Q: The target is bacterial uracil phosphoribosyltransferase.

Target sequence: MKNLTIIDHPVIKRDLTILRDRSTENHIFRTTLRRISAVMAFEVTRDLRLRPHPVRTPLEKTQGFALAEDVVIVPVLRAGLGLVDGFLDLLPEARVGHVGLYRNELTLEPVDYYSKFPRSLNRSLVLLLDPMLATGGSGAAAITFLKRKGAKRIRFVTLLAAPEGVRRVTRAHPDVRIFSTVLDRELNEHGYILPGLGDAGDRIFGTD

Starting minibinder sequence: MPIKLTLEEAEEKVEELKKEGWKSYTQKIKEELVYHLFKKGEDESLLIIADFEEEEAVLLPFPEEMKYFH

Predicted starting complex, target first:
């Protein structure tokens, strides 16, 4: 897959297994998702630029660093909210935007249902978060809306991806890198990723 | 669709929905953002986002069929 980077690590494989297990309770699902998201954030931001930042240790002055880039985290509502805490654990200075979409039944086009973004998207690294890259419709539409709002540097971060969704997003936005912990086999007839983990929104926000 | 709220209106709406028996889940981020997800049965969900930094809130309905949008 041309634009796809798989975040590969034993901890991720262990946590993904917990998330897949149908017996995992919602609160454990959320805690596990937070942990795996922090590992994802670590890899997705590997190449952030630094600026010098002198600091004083208890013993002496030394040269340190601060991040030289602004980061904006944008969850695709509502399931993308499940990834936000883990990203903020590593990037506490990041601002949070939001995007929610639905399909217009008459035109069959995505419609911006709700969006709210920090100012200065054009100067920020934008991390678009959605746990499921299934058909790619919502992901591609969210990226289009972000670009219309001035975003220049976008990385699309997903937990699970299907080949169909990766191809659709890559075709629509060849300039955007896609990150996922795994590339699953296919979609079923209802648009669910197989083997998958079911409906991410239900598992994040439900009570079983 | 989206309904803009003041922070006070959002707090009142949250209490109203709890009194009406909606199941709720609350996520707080950086003491600046609070998300309230409400669910009633299989068909209705609402998300209230309270942004204390911008001093505003919004109510977003999420019908069950919208969670499968691709």
């Amino acid at each position: 897959m041309k634009n796809l980077t798989i975040i590969d690590h034993p901890v991720i494989k262990r946590d993904l297994t917990i998330l897949r297990d149908r017996s995992t309770e919602n609160h454990i699902f959320r805690t596990t998702l937070r942990r795996i998201s922090a590992v994802m954030a670590f890899e997705v931001t590997r190449d952030l630029r630094l600026r010098p930042h002198p600091v004083r240790t208890p013993l002496e002055k030394t040269q340190g660093f601060a991040l030289a880039e602004d980061v904006v985290i944008v969850p695709v509502l509502r399931a993308g909210l499940g990834l936000v805490d883990g990203f903020l654990d590593l990037l506490p200075e990041a601002r949070v935007g939001h995007v929610g979409l639905y399909r217009n039944e008459l035109t069959l086009e995505p419609v911006d249902y709700y969006s709210k973004f920090p100012r200065s998207l054009n100067r920020s690294l934008v991390l678009l978060l959605d746990p499921m890259l299934a058909t790619g419709g919502s992901g591609a539409a969210a990226i289009t809306f972000l670009k219309r709002k001035g975003a220049k540097r976008i990385r699309f971060v997903t937990l699970l991806a299907a080949p169909e969704g990766v191809r659709r997003v890559t075709r629509a936005h060849p300039d955007v890198r896609i990150f996922s912990t795994v590339l699953d086999r296919e979609l079923n007839e209802h648009g669910y990723i197989l083997p998958g983990l079911g409906d991410a929104g239900d598992r994040i926000f439900g009570t079983d | 669709m989206p309904i803009k709220l003041t922070l006070e209106e959002a707090e009142e709406k949250v209490e109203e929905l709890k009194k009406e028996g909606w199941k709720s889940y609350t996520q707080k981020i950086k003491e600046e953002l609070v998300y309230h997800l409400f669910k009633k049965g299989e068909d209705e969900s609402l998300l209230i986002i309270a942004d204390f930094e911008e001093e505003e809130a919004v109510l977003l309905p999420f019908p069950e069929e919208m969670k499968y949008f691709h």

A: All structures and outcomes here are predictions rather than measurements, so real binding may differ.

Q: The first step is L47F, in the binder's fourth strand. What happens?

A: The swap is predicted to be neutral. Leucine rests against target L77 and L81, and phenylalanine keeps both while also reaching R78. Neither this nor new hydrogen bonds from binder K23 and K39 to the target backbone brings a gain, so the starting design remains the parent sequence.

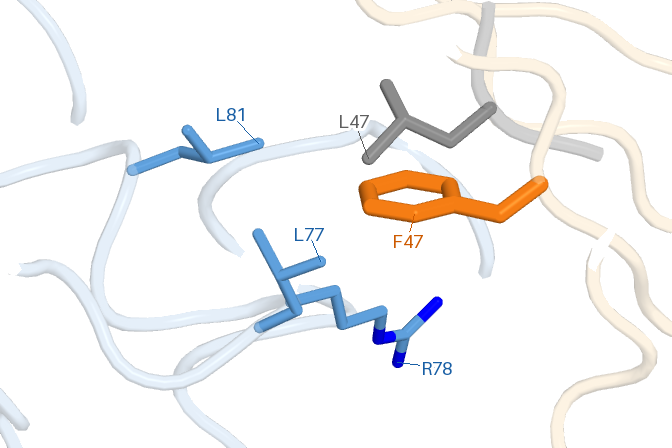
L47F, with the old side chain in gray, the new one in orange and target L77, R78 and L81 in blue. Dashes in these pictures mark polar contacts in a single prediction; some don't hold up in repeat predictions, and the text doesn't count them.

Q: What about V58G/Y68W/H70Q, in the fifth strand and the tail?

A: Predicted affinity falls sharply, and the swaps are dropped. In the parent sequence, V58 meets target Y114, Y68 meets target Y192, and H70 grazes the region around target T135. The variant cannot be placed reliably. Glycine may loosen the strand, or tryptophan may be too bulky, but no single swap can be blamed.

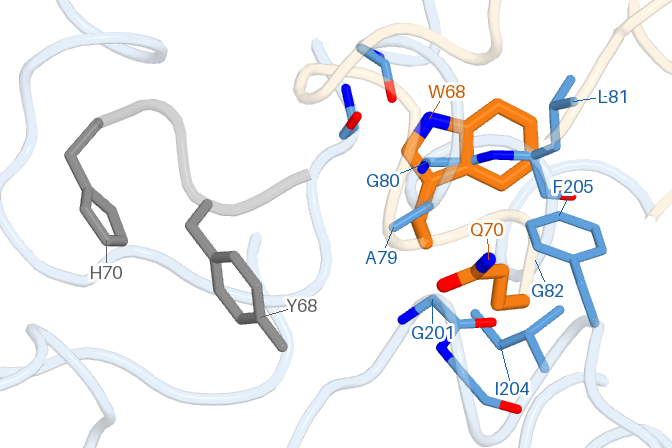
H70Q and Y68W, with the variant overlaid on the parent sequence's pose, near target residues including L81, L129, D202 and F205.

Q: And H70F alone, at the binder's C terminus?

A: It is predicted to be strongly deleterious, so histidine stays. H70 only brushes target residues such as A134, T135 and S138, yet with phenylalanine there is no dependable binding arrangement. Perhaps the site cannot accommodate a larger, wholly nonpolar ring.

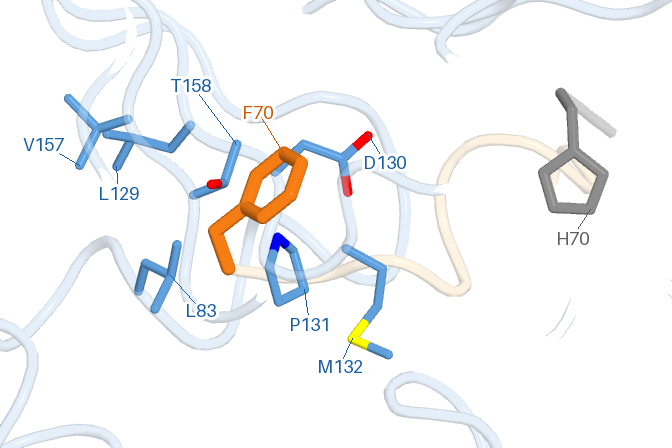
H70F, with the variant overlaid on the parent sequence's pose, near target residues including L129, D130, P131 and M132.

Q: How does I29H/K30P/H70N fare, with two swaps in the second strand and one at the terminus?

A: Predicted affinity holds about level, and the parent sequence stands. H29 keeps isoleucine's contact with target V84, reaches L88 and hydrogen-bonds to D85. The backbone of N70 bonds to that of target T135 and G136. However, P30 loses lysine's contact with target L88 and its hydrogen bond to the A94 backbone. These gains and losses may cancel.

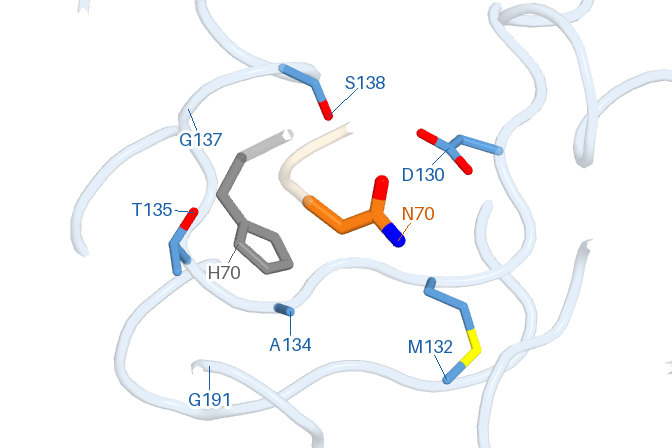
H70N among target residues including A134, T135, G137 and S138.

Q: What does P61I do in the fifth strand?

A: Predicted affinity rises, and the variant becomes the parent sequence. Both residues hydrogen-bond to target Y113 through their backbone, and isoleucine actually loses proline's packing against it, so the contacts do not explain the gain. Proline restricts backbone geometry, and the strand may simply form better without it.

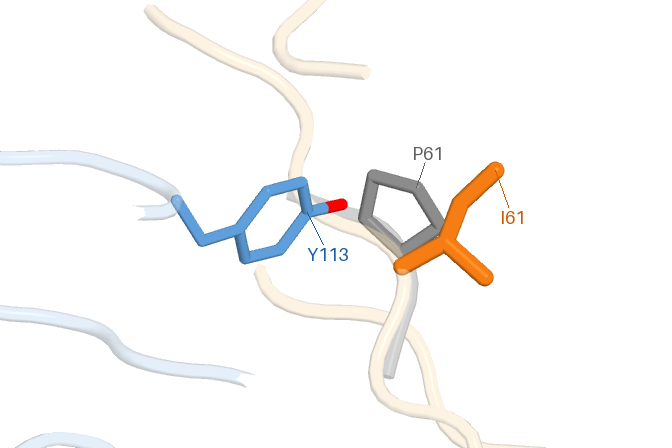
P61I beside target Y113.

Q: And L60I, next door?

A: That swap is predicted to be deleterious and is not kept. Either side chain lies against target Y113 and Y114. Although binder I49 gains contact with Y114, the backbone hydrogen bond from binder I61 to Y113 disappears. Isoleucine branches closer to the backbone than leucine, which may nudge the strand out of alignment.

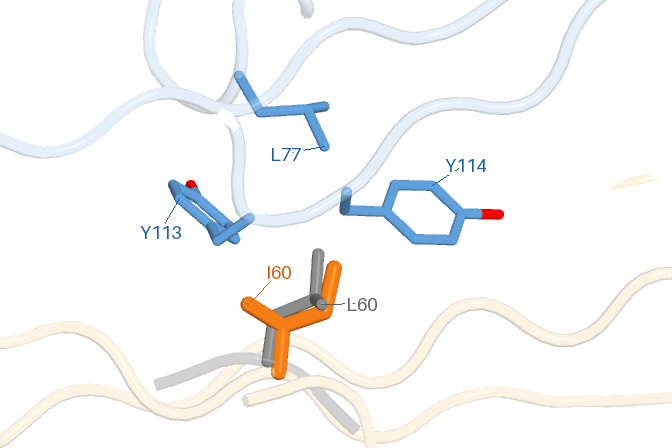
L60I with target L77, Y113 and Y114.

Q: What comes of F62N, in the loop after that strand?

A: Predicted affinity falls steeply, so phenylalanine stays. Its ring sits against target R78 and Y113, whereas asparagine finds no lasting partner. Binder E64 gains a salt bridge to R78, but S45 loses its hydrogen bond there, E56 its salt bridge to target K116, and L60 its contact with target Y114. The ring probably helps position this whole region.

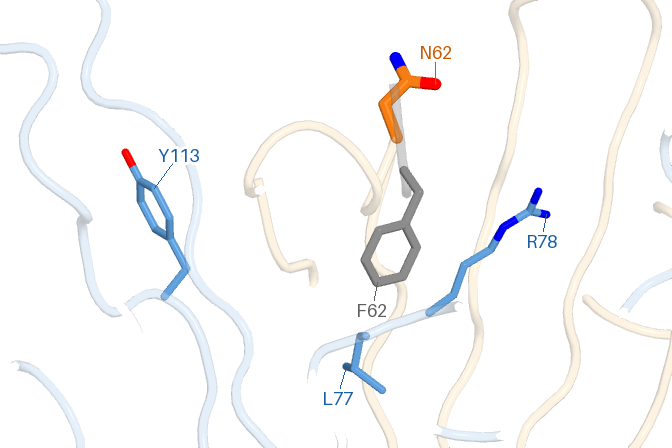
F62N with target L77, R78 and Y113.

Q: Back in the second strand, what about Q27L?

A: The prediction is neutral, and the parent sequence is unchanged. Glutamine hydrogen-bonds to target D85 and the L81 backbone, while leucine only skims those residues. The bonds may be worth little overall, since polar groups give up bonds to water to form them.

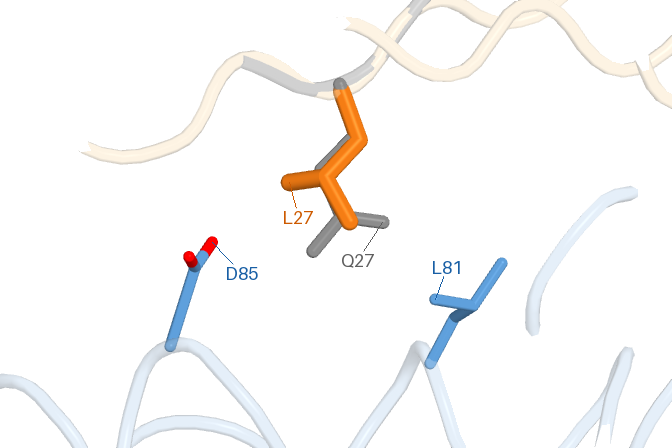
Q27L near target L81 and D85.

Q: E65R reverses a charge in the binder's tail. What is the result?

A: Predicted affinity hardly moves, and the swap is set aside. Glutamate lies near the similarly negative target E105. Arginine removes that pairing but makes no stable contact of its own, and binder F69 loses touch with target P110. Any repulsion may be weak, or its relief offset.

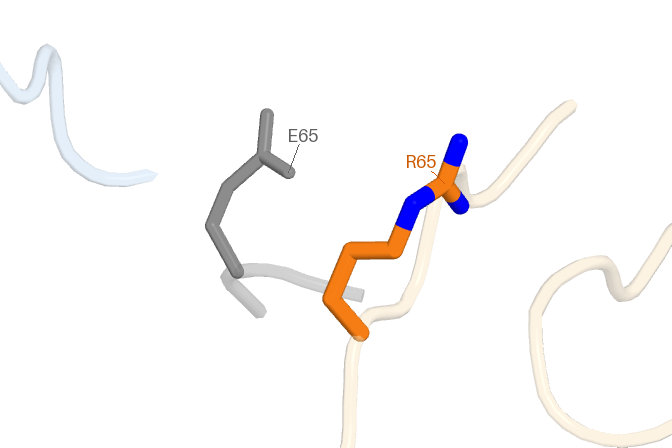
E65R, with the old binder overlaid on the new pose and no target residue close enough to draw.

Q: What about Y25R/S45P/I61E, in the second strand, a loop and the fifth strand?

A: Together they are predicted to be beneficial, and all three enter the parent sequence. R25 keeps tyrosine's contact with target R30, despite their like charges, but loses F205. P45 leans on target R78 where serine made a hydrogen bond. E61 preserves the backbone bond to target Y113. Other contacts vanish, including the salt bridge from binder K39 to target D202. These changes offer no clear explanation, and no swap can be credited alone.

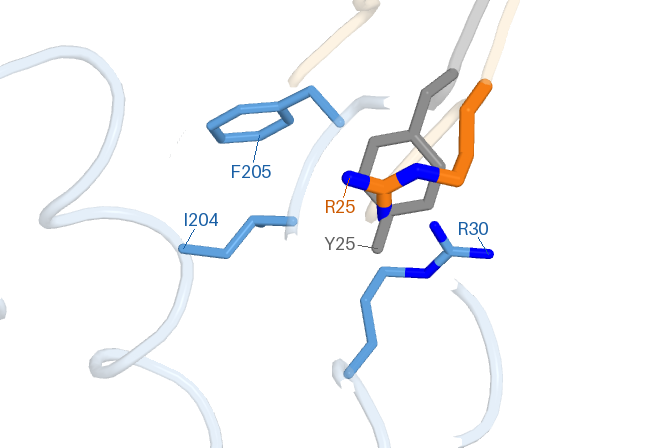
Y25R with target R30, I204 and F205.

Q: How does L60S turn out in the fifth strand?

A: Predicted affinity falls, and leucine is retained. Where leucine lies against target Y113 and Y114, serine scarcely reaches Y113. The binder shifts, with its E32 gaining a hydrogen bond to target H98 while its L33 leaves V96 and H98. A small polar side chain seems unable to cover the two aromatic rings.

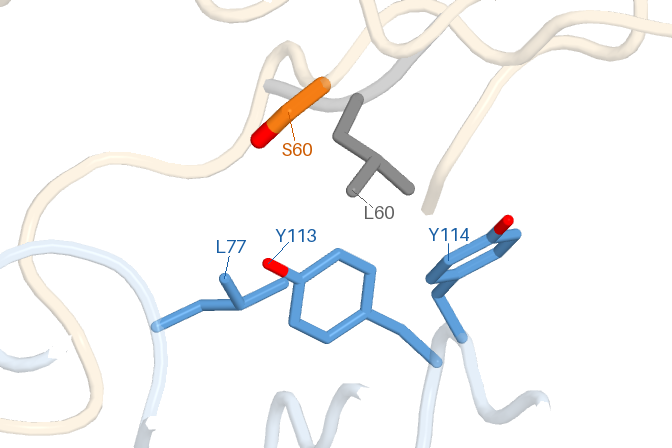
L60S with target L77, Y113 and Y114.

Q: And K30Y/L47W/E65M, across the second strand, fourth strand and tail?

A: This step is predicted to be severely deleterious and is discarded. In the parent sequence, K30 engages target L88 and the A94 backbone, L47 meets target L77 and L81, and E65 sits near target E105. The variant has no trustworthy placement for comparison. The larger aromatic side chains might crowd the interface, but the three effects cannot be separated.

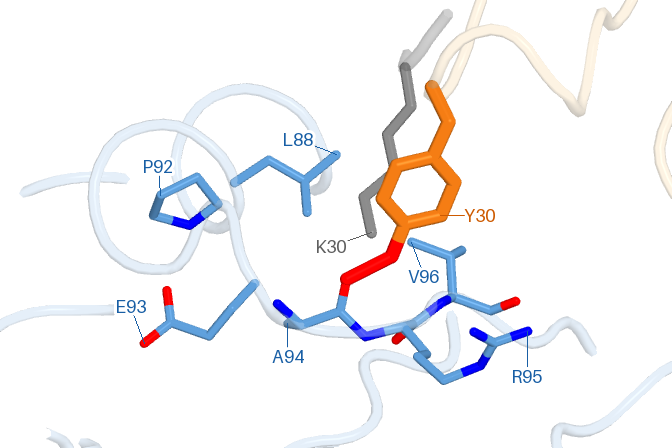
K30Y near target residues including L88, P92, A94 and V96.

Q: What if position 60 becomes aromatic, with L60F?

A: The predicted effect is deleterious, so L60 stays. Phenylalanine still meets target Y113 and Y114, and binder I49 gains Y114. However, binder P2, I29 and L33 lose contact with target Y114, L88 and V96, respectively. Taken with isoleucine and serine, this suggests that leucine's shape matters as well as its hydrophobicity.

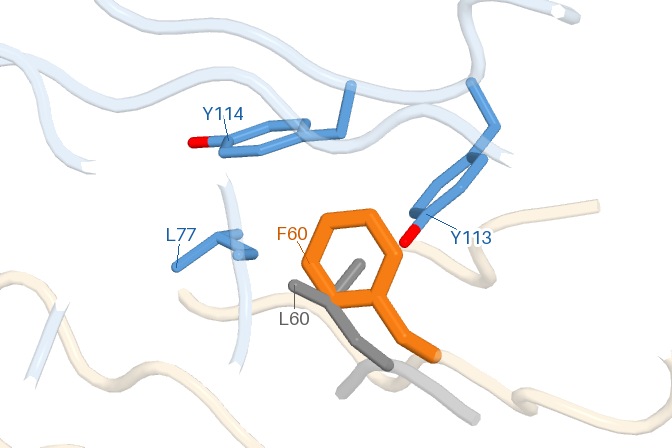
L60F with target L77, Y113 and Y114.

Q: What does I29V do in the second strand?

A: Predicted affinity rises, and V29 joins the parent sequence. Valine is one carbon smaller but still touches target V84 and L88, and binder Q27 now settles against target D85. The smaller side chain may let the strand sit more snugly against that target helix.

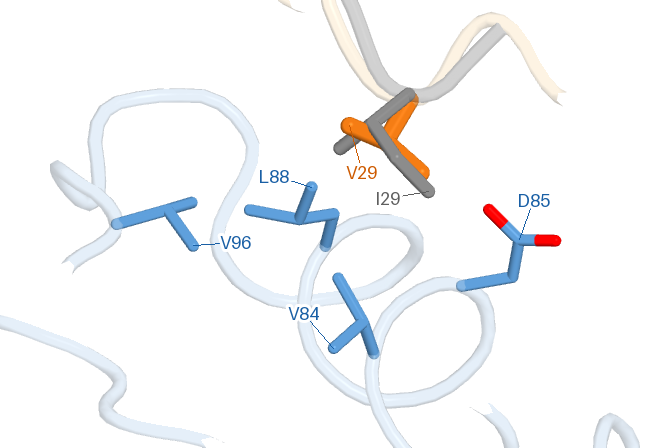
I29V with target V84, D85, L88 and V96.

Q: R25Y/V29I/E61P restores three starting residues in the second and fifth strands. What follows?

A: A large fall in predicted affinity follows, and the parent sequence stands. Y25 regains target F205 and removes the like-charge pairing with R30, while I29 keeps target V84 but trades L88 for V96. P61 loses the backbone hydrogen bond to target Y113. The result fits the earlier single swaps at 29 and 61, though it leaves the role of position 25 unresolved.

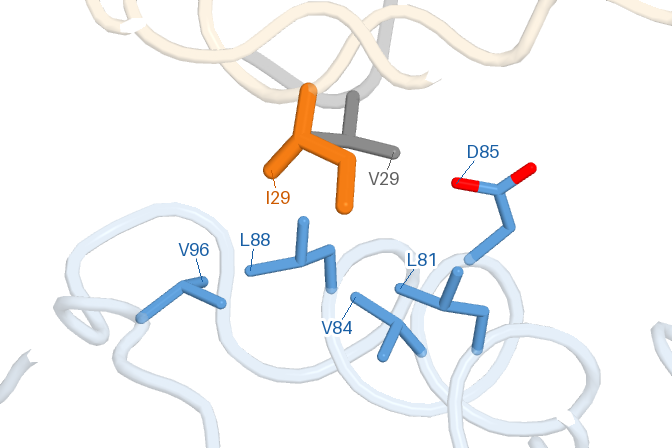
V29I with target L81, V84, D85, L88 and V96.

Q: Which design comes out best overall?

A: The one carrying Y25R/I29V/S45P/P61E relative to the start. Its predicted affinity is far higher, and its interface is modelled with confidence.

Final sequence: MPIKLTLEEAEEKVEELKKEGWKSRTQKVKEELVYHLFKKGEDEPLLIIADFEEEEAVLLEFPEEMKYFH

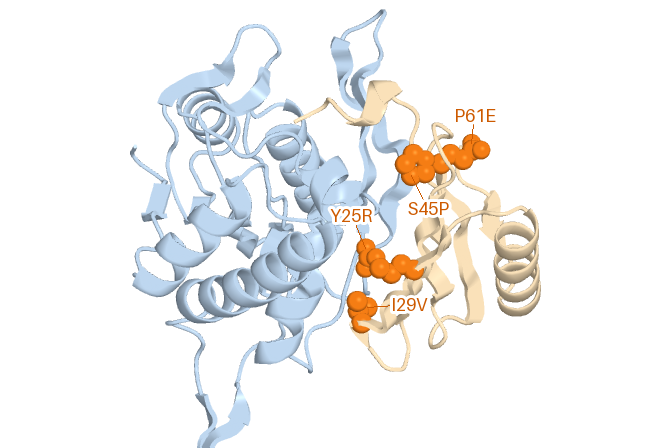
The final complex, with the target in pale blue, the binder in pale orange and the side chains of Y25R/I29V/S45P/P61E as orange spheres.

Q: What does this target want from a binder?

A: The predictions favor well-fitted hydrophobic cover for target Y113 and Y114, with leucine at binder position 60 rather than isoleucine, serine or phenylalanine. Beside it, they favor a non-proline residue at 61, whose backbone bonds to Y113, and phenylalanine over asparagine at 62, against target L77 and R78. At 29, valine suits target V84 and L88 better than isoleucine. R25 and P45 are supported only as part of a group with E61.

Binder L33 and Y35 against target H98, E56 paired with target K116, and F69 among target Y102, R103 and P110 also form the modelled interface, although no swap tests them.

Q27L, L47F and E65R are predicted to change little, so an added contact or a removed like charge does not guarantee a gain. The predictions argue against phenylalanine at 70 and against the combinations V58G/Y68W/H70Q and K30Y/L47W/E65M. Overall, they favor close fit and strand-friendly backbones over added bulk.